# Mutating a helical minibinder against the RelE toxin

The surface covered here is a mixed one: a hydrophobic patch on the target's strands, bordered by a charged helix, a loop carrying a glutamate and an isoleucine, and the C-terminal tail. It belongs to RelE, an addiction module toxin from Bacteroidota, and the binder is a 92-residue helical miniprotein.

Target sequence: MARQIIWTERAQKERIKILTFWNIHNKSNRYSVGLNKLIVEALELISKYPLIGKPTEIHNVRVKVLKNYHLIYEITPRHIVVLSLWDCRQKPRML

Starting binder: LKEELAEAFRKIQELILPILRKEESTDVAPLLMELVEVAGIMYRNPRKAKKHKKRLFSLIYEAMKKSPDKKAMKELYDAVKNFDKIIEEINN

Folding the sequences together gives this model.
């Protein structure tokens, strides 16, 4: 049985921020609608095949790369918990 | 010391997950994901970990600056310091 998808409030805010950026930048919602469709389709696949994402150093936390975005999620017995969504080109800089 | 290092690394992993689950208005998650990756590199090769020490502490300092949860960040910082201390002991 496929696991239910749960978005943390942080991850939901991150998604909205990304989609809003593209709406403003492009003065159109076409790209953001397409991007959101890709996110939803990826999570539907993850709900059925949780291990398709790349493992991380944190147990049961995986990364799925979508275009330039990292979708960070946790696998629990009943859920896929979306922890974060962020642009991989905005990696923390070396100090 | 090998078992102690494994426990110290596990503590870092355990402290990060609840922080990732919390609602926060800051972009701390990329910092924490890279922090645990760097710690993992150091854990897997502690004899050559010294070159990663600066990056490890830079990441935790930046996360502490961005995060409003000072208690969680203090606990994580202490775990990172303990992890580094054990690596230093291995290399003596």
């Amino acid at each position: 049985m496929a696991r239910q998808i749960i978005w943390t409030e942080r991850a939901q805010k991150e998604r909205i921020k990304i989609l809003t950026f593209w709406n403003i930048h492009n003065k159109s919602n076409r790209y953001s609608v397409g991007l959101n469709k890709l996110i939803v389709e990826a999570l539907e696949l993850i709900s059925k095949y949780p291990l398709i994402g790349k493992p991380t150093e944190i147990h049961n936390v995986r990364v799925k790369v979508l275009k330039n975005y990292h979708l960070i999620y946790e696998i629990t017995p009943r859920h896929i918990v979306v922890l974060s969504l962020w642009d991989c080109r905005q990696k923390p800089r070396m100090l | 010391l090998k078992e102690e290092l494994a426990e110290a690394f596990r503590k870092i992993q355990e402290l990060i997950l609840p922080i990732l689950r919390k609602e926060e208005s800051t972009d701390v998650a990329p910092l924490l994901m890279e922090l645990v990756e760097v710690a993992g590199i150091m854990y897997r090769n502690p004899r050559k970990a010294k070159k990663h020490k600066k990056r490890l502490f830079s990441l935790i300092y930046e996360a502490m600056k961005k995060s409003p949860d000072k208690k969680a960040m203090k606990e994580l910082y202490d775990a990172v310091k303990n992890f580094d201390k054990i690596i230093e002991e291995i290399n003596n």

All structures and binding effects below are computed, and only experiments could confirm them. Each design mutates the baseline, meaning the best binder so far, and is compared with it.

## Val36Asn and Leu59Met

Predicted engagement of the target wanes sharply, and no reliable pose emerges. In the baseline, binder Val36 on helix 2 rests against target Glu57 and Ile58, while Leu59 on helix 3 meets target Pro92. A polar amide probably suits Ile58 poorly, though either mutation could be responsible.

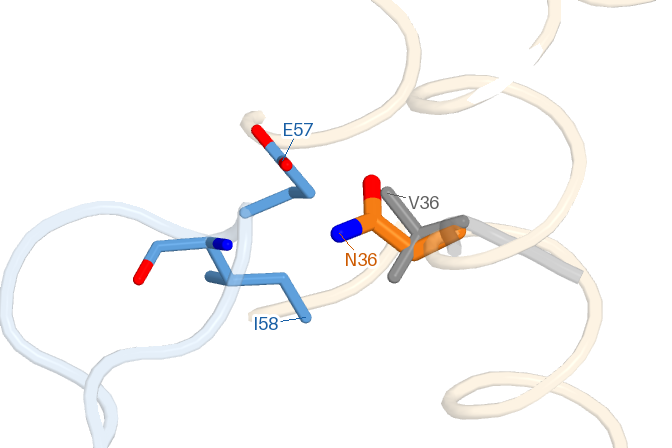
Val36Asn beside target Glu57 and Ile58, with the old side chain gray, the new one orange and target residues blue. Only one of the repeated predictions is pictured each time, with dashes for its possible hydrogen bonds; the discussion ignores those that don't recur across predictions.

## Leu20Trp and Pro30Ile

In silico, this pair should lower affinity greatly. On helix 1, Trp20 keeps leucine's backbone hydrogen bond to target Arg10 and its contact with Leu83, and also reaches Ile58, Val61, Ile72 and Trp86. Ile30 adds target Pro92 to its Trp86 contact. More contact need not mean a better fit: binder Met33 loses target Ile58, perhaps displaced by the bulky indole.

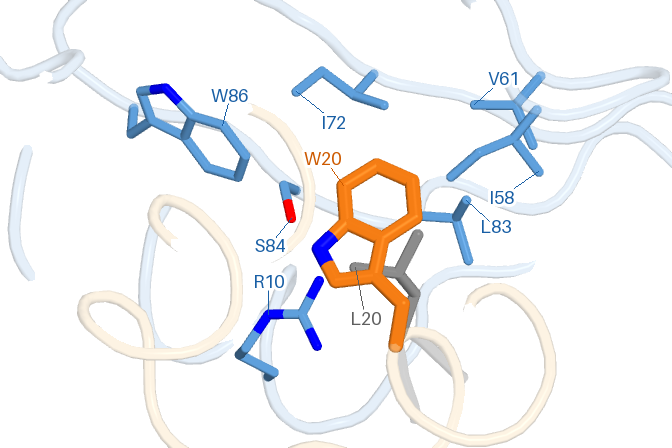
Leu20Trp among target Arg10, Ile58, Val61, Ile72, Leu83, Ser84 and Trp86.

## Lys22Glu and Ser58Glu

With these in place, predicted binding is about the same as the baseline's. Binder Lys22 only grazes target Arg10, and glutamate there finds no lasting partner. Glu58 on helix 3 reaches target Met94, to no apparent benefit.

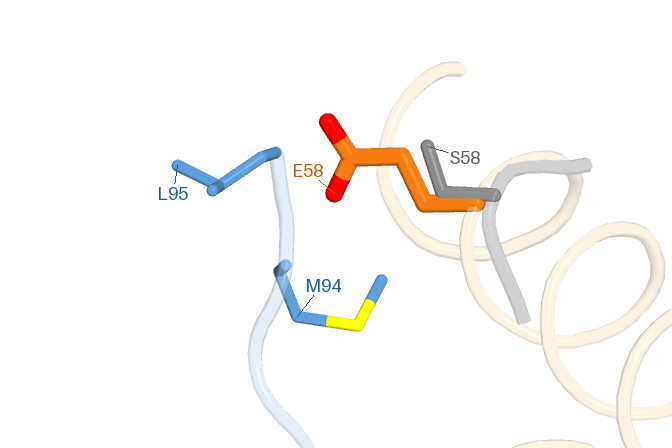
Ser58Glu near target Met94 and Leu95.

## Glu24Asp and Ser58Ile

The net predicted effect on binding is nil. In the binder's loop between helices 1 and 2, Asp24 keeps the negative charge and loses a faint contact with target Arg10. Ile58 leans on target Met94, as glutamate does, which suggests this tail contact is worth little.

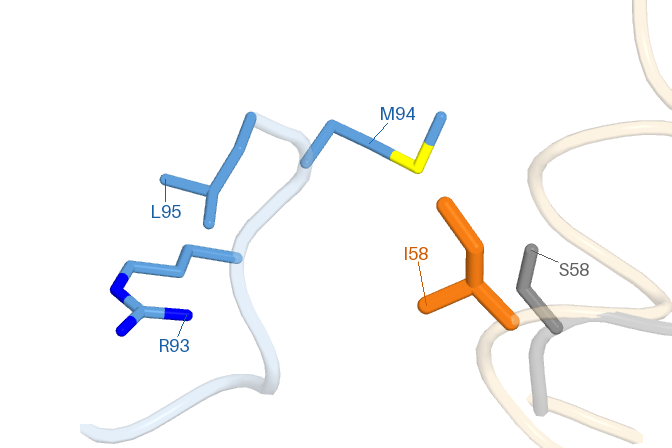
Ser58Ile alongside target Arg93, Met94 and Leu95.

## Asp27Val and Glu34Lys

This variant's modelled engagement weakens. Binder position 27 has no stable contact in either form, while position 34 trades a brush with target Pro92 for packing against Leu95. The contacts do not explain the loss.

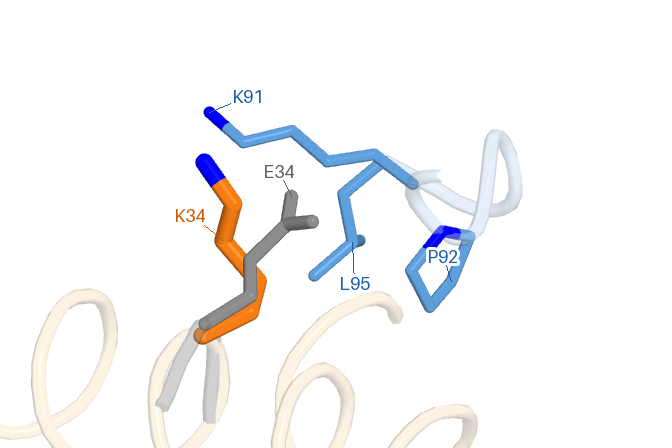
Glu34Lys near target Lys91, Pro92 and Leu95.

## Thr26Arg and Ser58Tyr

These mutations should lower affinity, by the calculation. Binder Thr26, in the loop, hardly reaches target Arg10, whereas Arg26 lies against it, plausibly at the cost of charge repulsion. Tyr58 finds no consistent partner.

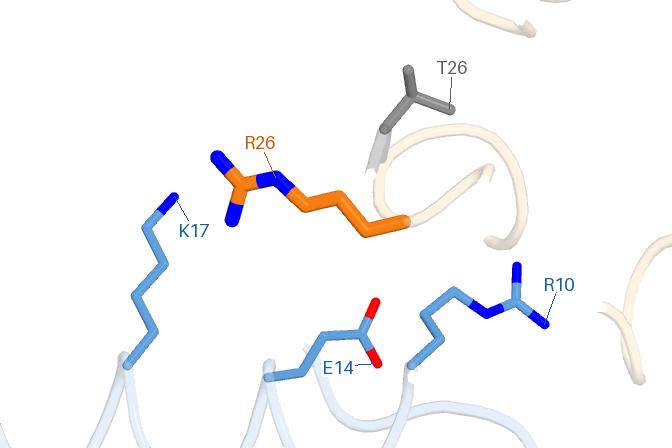
Thr26Arg facing target Arg10, Glu14 and Lys17.

## Gln13Lys and Arg21Ser

With this pair, binding is predicted to be far weaker than the baseline's. Helix 1 loses two polar links: Gln13's hydrogen bond to the backbone of target Glu57, and Arg21's salt bridge with target Glu74. Both replacements only skim the surface, and this design alone cannot apportion the damage.

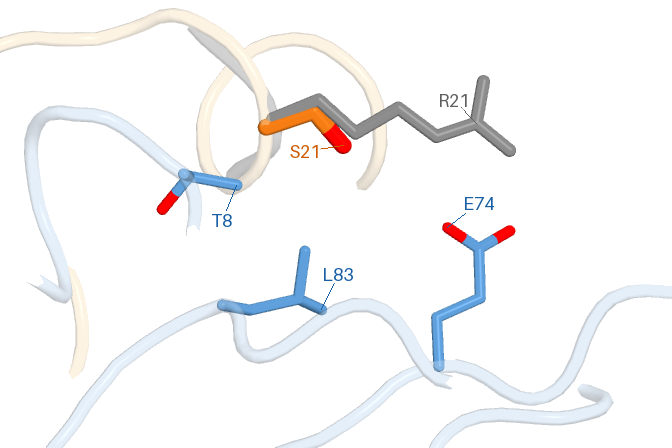
Arg21Ser with target Thr8, Glu74 and Leu83.

## Glu23Asp and Glu24Lys

The predicted direction for binding is upward. Binder Glu23 sits against target Glu9, like charge against like. The shorter Asp23 drops that contact and makes a backbone hydrogen bond to target Arg10, while Lys24 packs against Glu9 and forms a salt bridge with it. Exchanging repulsion for attraction is the likely explanation. Both mutations enter the baseline.

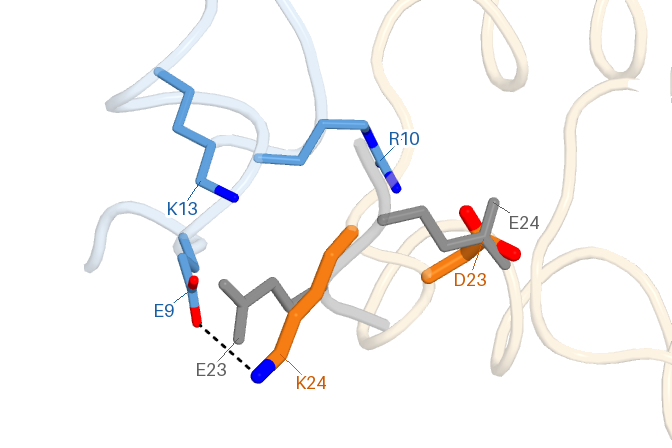
Glu23Asp and Glu24Lys beside target Glu9, Arg10 and Lys13.

## Leu17Phe and Lys24Leu

Computed engagement falls steeply, leaving no trustworthy pose. Leucine at binder position 24 cannot keep the salt bridge with target Glu9. On helix 1, phenylalanine may also be too large for the space Leu17 fills against target Ile58 and Glu74.

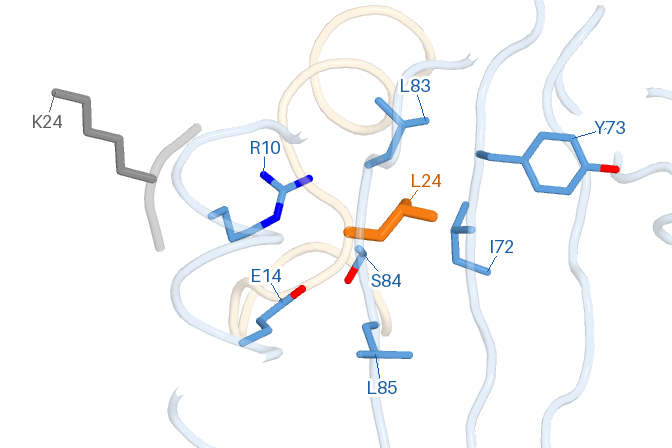
Lys24Leu, overlaid on the earlier design's pose, with target Arg10, Glu14, Ile72, Tyr73, Leu83, Ser84 and Leu85.

## Ala29Phe and Val36Ala

In silico, these helix 2 mutations should reduce affinity. Where Ala29 makes only light contact, Phe29 presses on target Arg10, Ile72, Leu83 and Ser84. Ala36 keeps target Ile58 but loses Glu57. Binder Asp23 gains a salt bridge to Arg10, yet Phe9, Ile16 and Leu20 each lose an interaction, suggesting that helix 1 no longer seats as well.

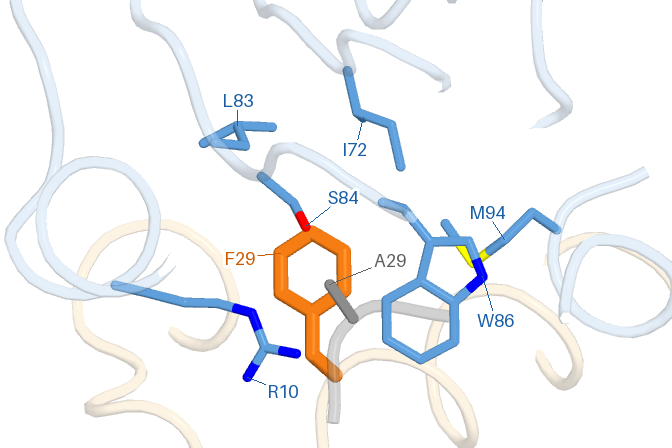
Ala29Phe among target Arg10, Ile72, Leu83, Ser84, Trp86 and Met94.

## Leu17Asp and Glu37Phe

With both present, expected binding is much weaker than the baseline's, and the pose is unresolved. Aspartate replaces binder Leu17 next to hydrophobic Ile58 and acidic Glu74 on the target, a poor chemical match for both. Glu37 on helix 2 scarcely contacts target Glu57, so position 17 is the likelier cause.

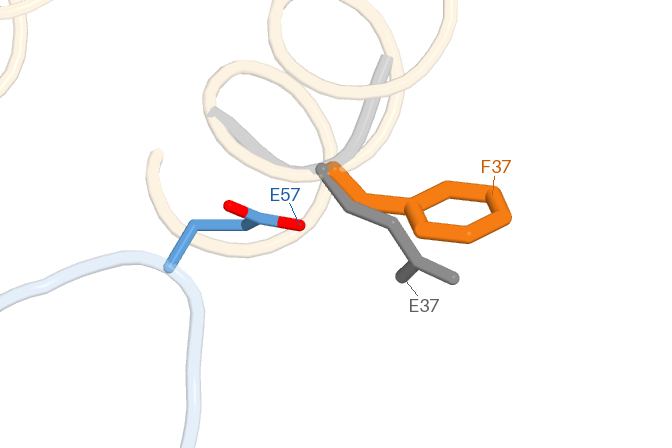
Glu37Phe, overlaid on the earlier design's pose, near target Glu57.

## Leu17Lys and Met33Arg

The modelled trend is steeply downward, with no dependable pose. Binder Leu17 and Met33 both cover target Ile58, and Met33, on helix 2, also touches Thr56 and Trp86. Lysine might in principle pair with target Glu74, but burying two charges in this patch probably costs far more.

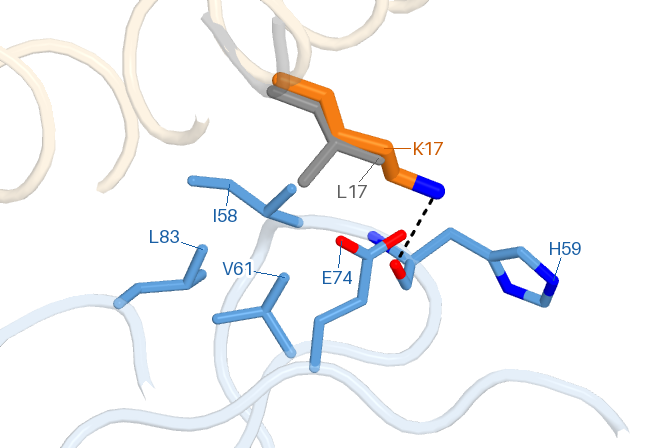
Leu17Lys with target Ile58, His59, Val61, Glu74 and Leu83.

## Lys24Arg and Arg44Ala

Predicted engagement drops drastically, and the binder has no convincing placement. Each original residue forms a salt bridge, Lys24 with target Glu9 and Arg44, on helix 2, with target Glu57. Arginine preserves the charge at 24 whereas alanine removes it at 44, making the latter the more natural suspect.

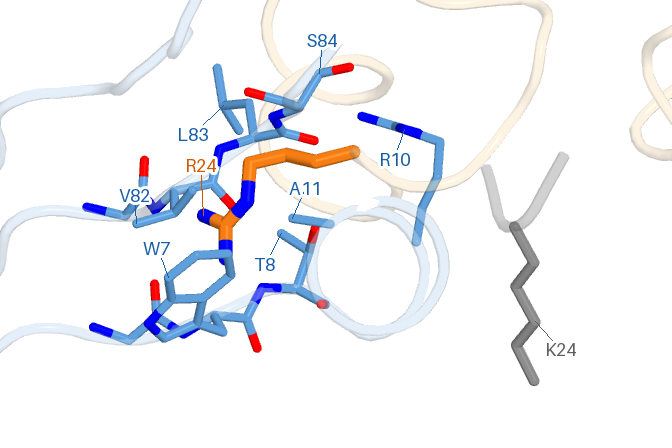
Lys24Arg, overlaid on the earlier design's pose, with target Ile6, Trp7, Thr8, Arg10, Ala11 and Val81 through Ser84.

## Glu62Met and Lys65Arg

By computation, these helix 3 mutations should leave affinity about unchanged. Binder position 62 moves from target Leu95 to Pro92, Arg93 and Met94, and Arg65 just brushes Leu95. Again, extra contact with the tail seems to buy little.

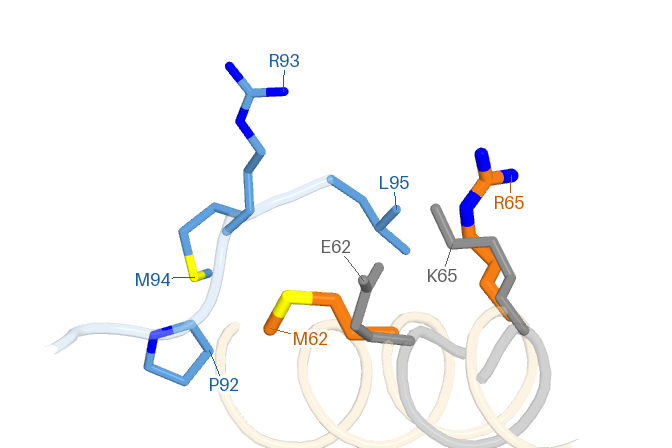
Glu62Met and Lys65Arg along target Pro92, Arg93, Met94 and Leu95.

## Val28Ile and His52Tyr

With these two, predicted binding is stronger than the baseline's. Val28, at the start of helix 2, has no lasting contact, but the slightly longer isoleucine packs against target Arg10, whose side chain has a nonpolar stretch. Binder Thr26 loses its contact with target Glu14. Position 52 on helix 3 has no steady contact in either form, so Ile28 is the plausible contributor, though it is not tested alone. Both mutations join the baseline.

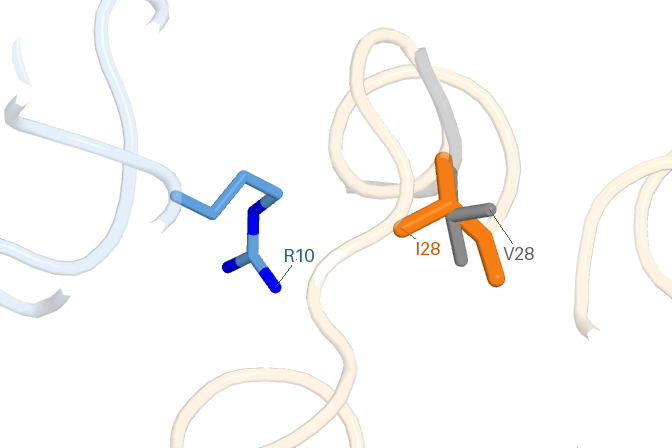
Val28Ile next to target Arg10.

## Leu20Pro and Met33Lys

The computed direction is sharply downward, and no credible pose remains. Proline may distort helix 1 just where binder Leu20 hydrogen-bonds to target Arg10 and covers Leu83. Lys33, like arginine before it, brings a charge to methionine's place against target Ile58 and Trp86.

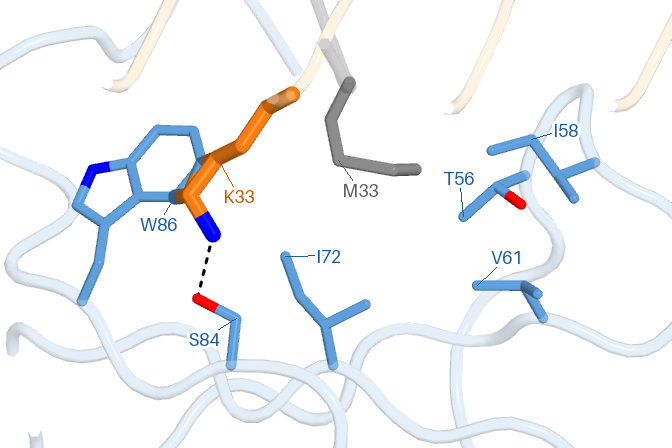
Met33Lys among target Thr56, Ile58, Val61, Ile72, Ser84 and Trp86.

## Ala6Lys and Glu37Gln

Modelled engagement persists essentially unchanged. Binder position 6, on helix 1, has no stable contact either way. Gln37 removes a negative charge near target Glu57, but it only grazes that residue and Met94, probably too lightly to matter.

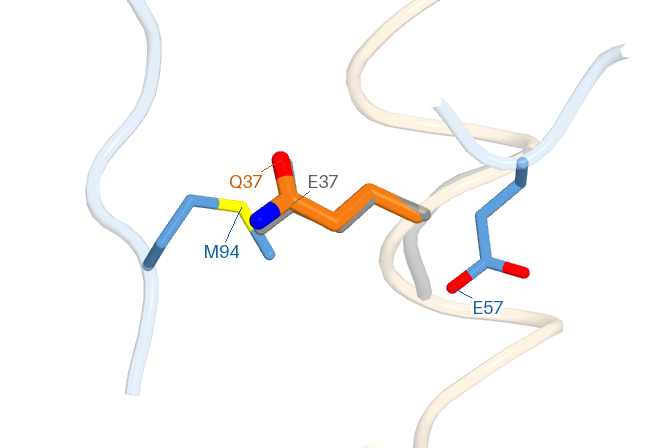
Glu37Gln near target Glu57 and Met94.

## Gln13Lys and Lys22Glu

In silico, this pair should not appreciably alter affinity. Binder Lys13 gives up the hydrogen bond to the backbone of target Glu57, Glu22 has no steady partner, and Met33 slips off target Ile58. Since Gln13Lys is tolerated here, the earlier large loss probably came from Arg21Ser, although the baseline has since changed.

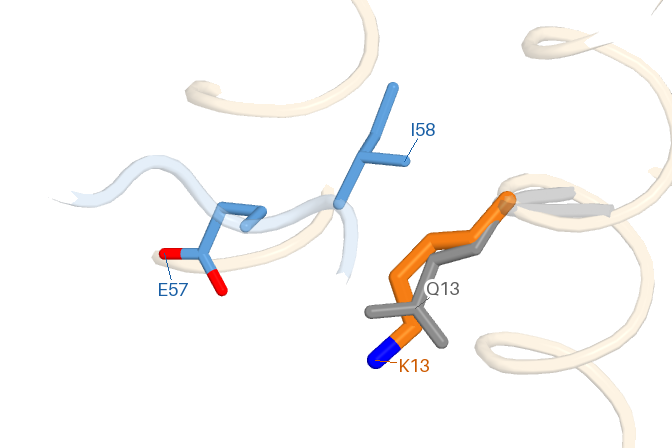
Gln13Lys beside target Glu57 and Ile58.

## Gln13Lys and Glu37Arg

With these in place, expected binding roughly matches the baseline's. Binder Lys13 now packs against target Glu57 and Ile58, Glu34 gains target Pro92, and Met33 again loses Ile58. Arg37 only skims Glu57, so reversing the charge yields no salt bridge.

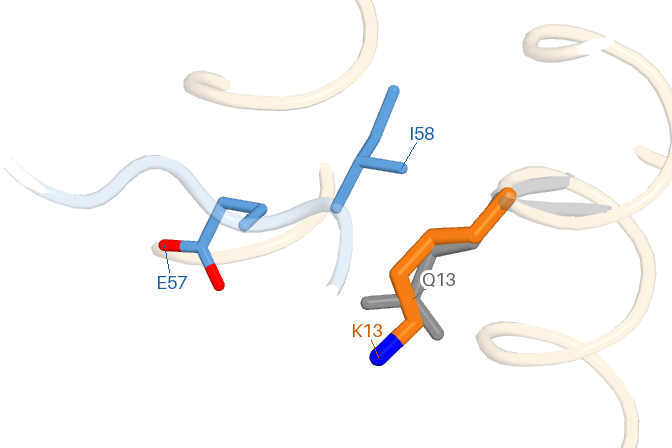
Gln13Lys in this design, with target Glu57 and Ile58.

## The resulting binder

The best design carries Glu23Asp, Glu24Lys, Val28Ile and His52Tyr. It is predicted to bind far better than the starting binder, and its modelled interface is well defined.

Final binder: LKEELAEAFRKIQELILPILRKDKSTDIAPLLMELVEVAGIMYRNPRKAKKYKKRLFSLIYEAMKKSPDKKAMKELYDAVKNFDKIIEEINN

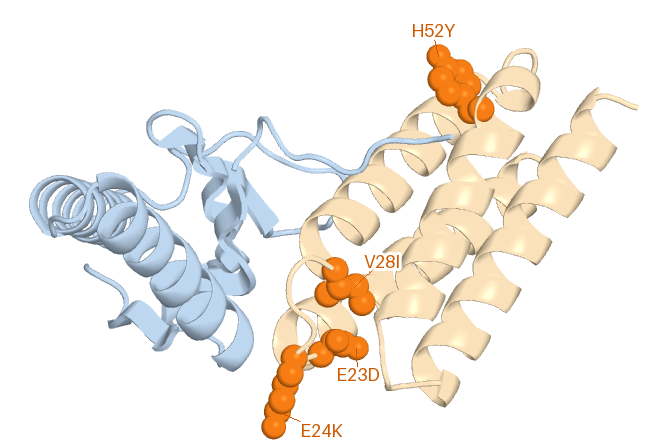
The whole final complex, with the target pale blue, the binder pale orange and side chains that differ from the start as orange spheres.

## What this target wants from a binder

The predictions favor a medium-sized hydrophobic center, with binder Ile16, Leu17, Met33 and Val36 around target Ile58, Leu20 on Leu83, and the compact Ala29 and Pro30 against Trp86. Around it, they favor a positive partner for each of three target glutamates: Lys24 for Glu9, Arg21 for Glu74 and Arg44 for Glu57. Target Arg10 appears best served by backbone hydrogen bonds from binder positions 20 and 23 and nonpolar packing from Ile28.

They disfavor charges at binder positions 17 and 33, large aromatics at 17, 20 and 29, proline at 20, a polar or smaller residue at 36, and probably an arginine facing target Arg10. Lysine at 13, glutamine or arginine at 37, and added contacts with the target's tail generally make little predicted difference. Because every design changes two residues, these preferences for single positions remain inferences.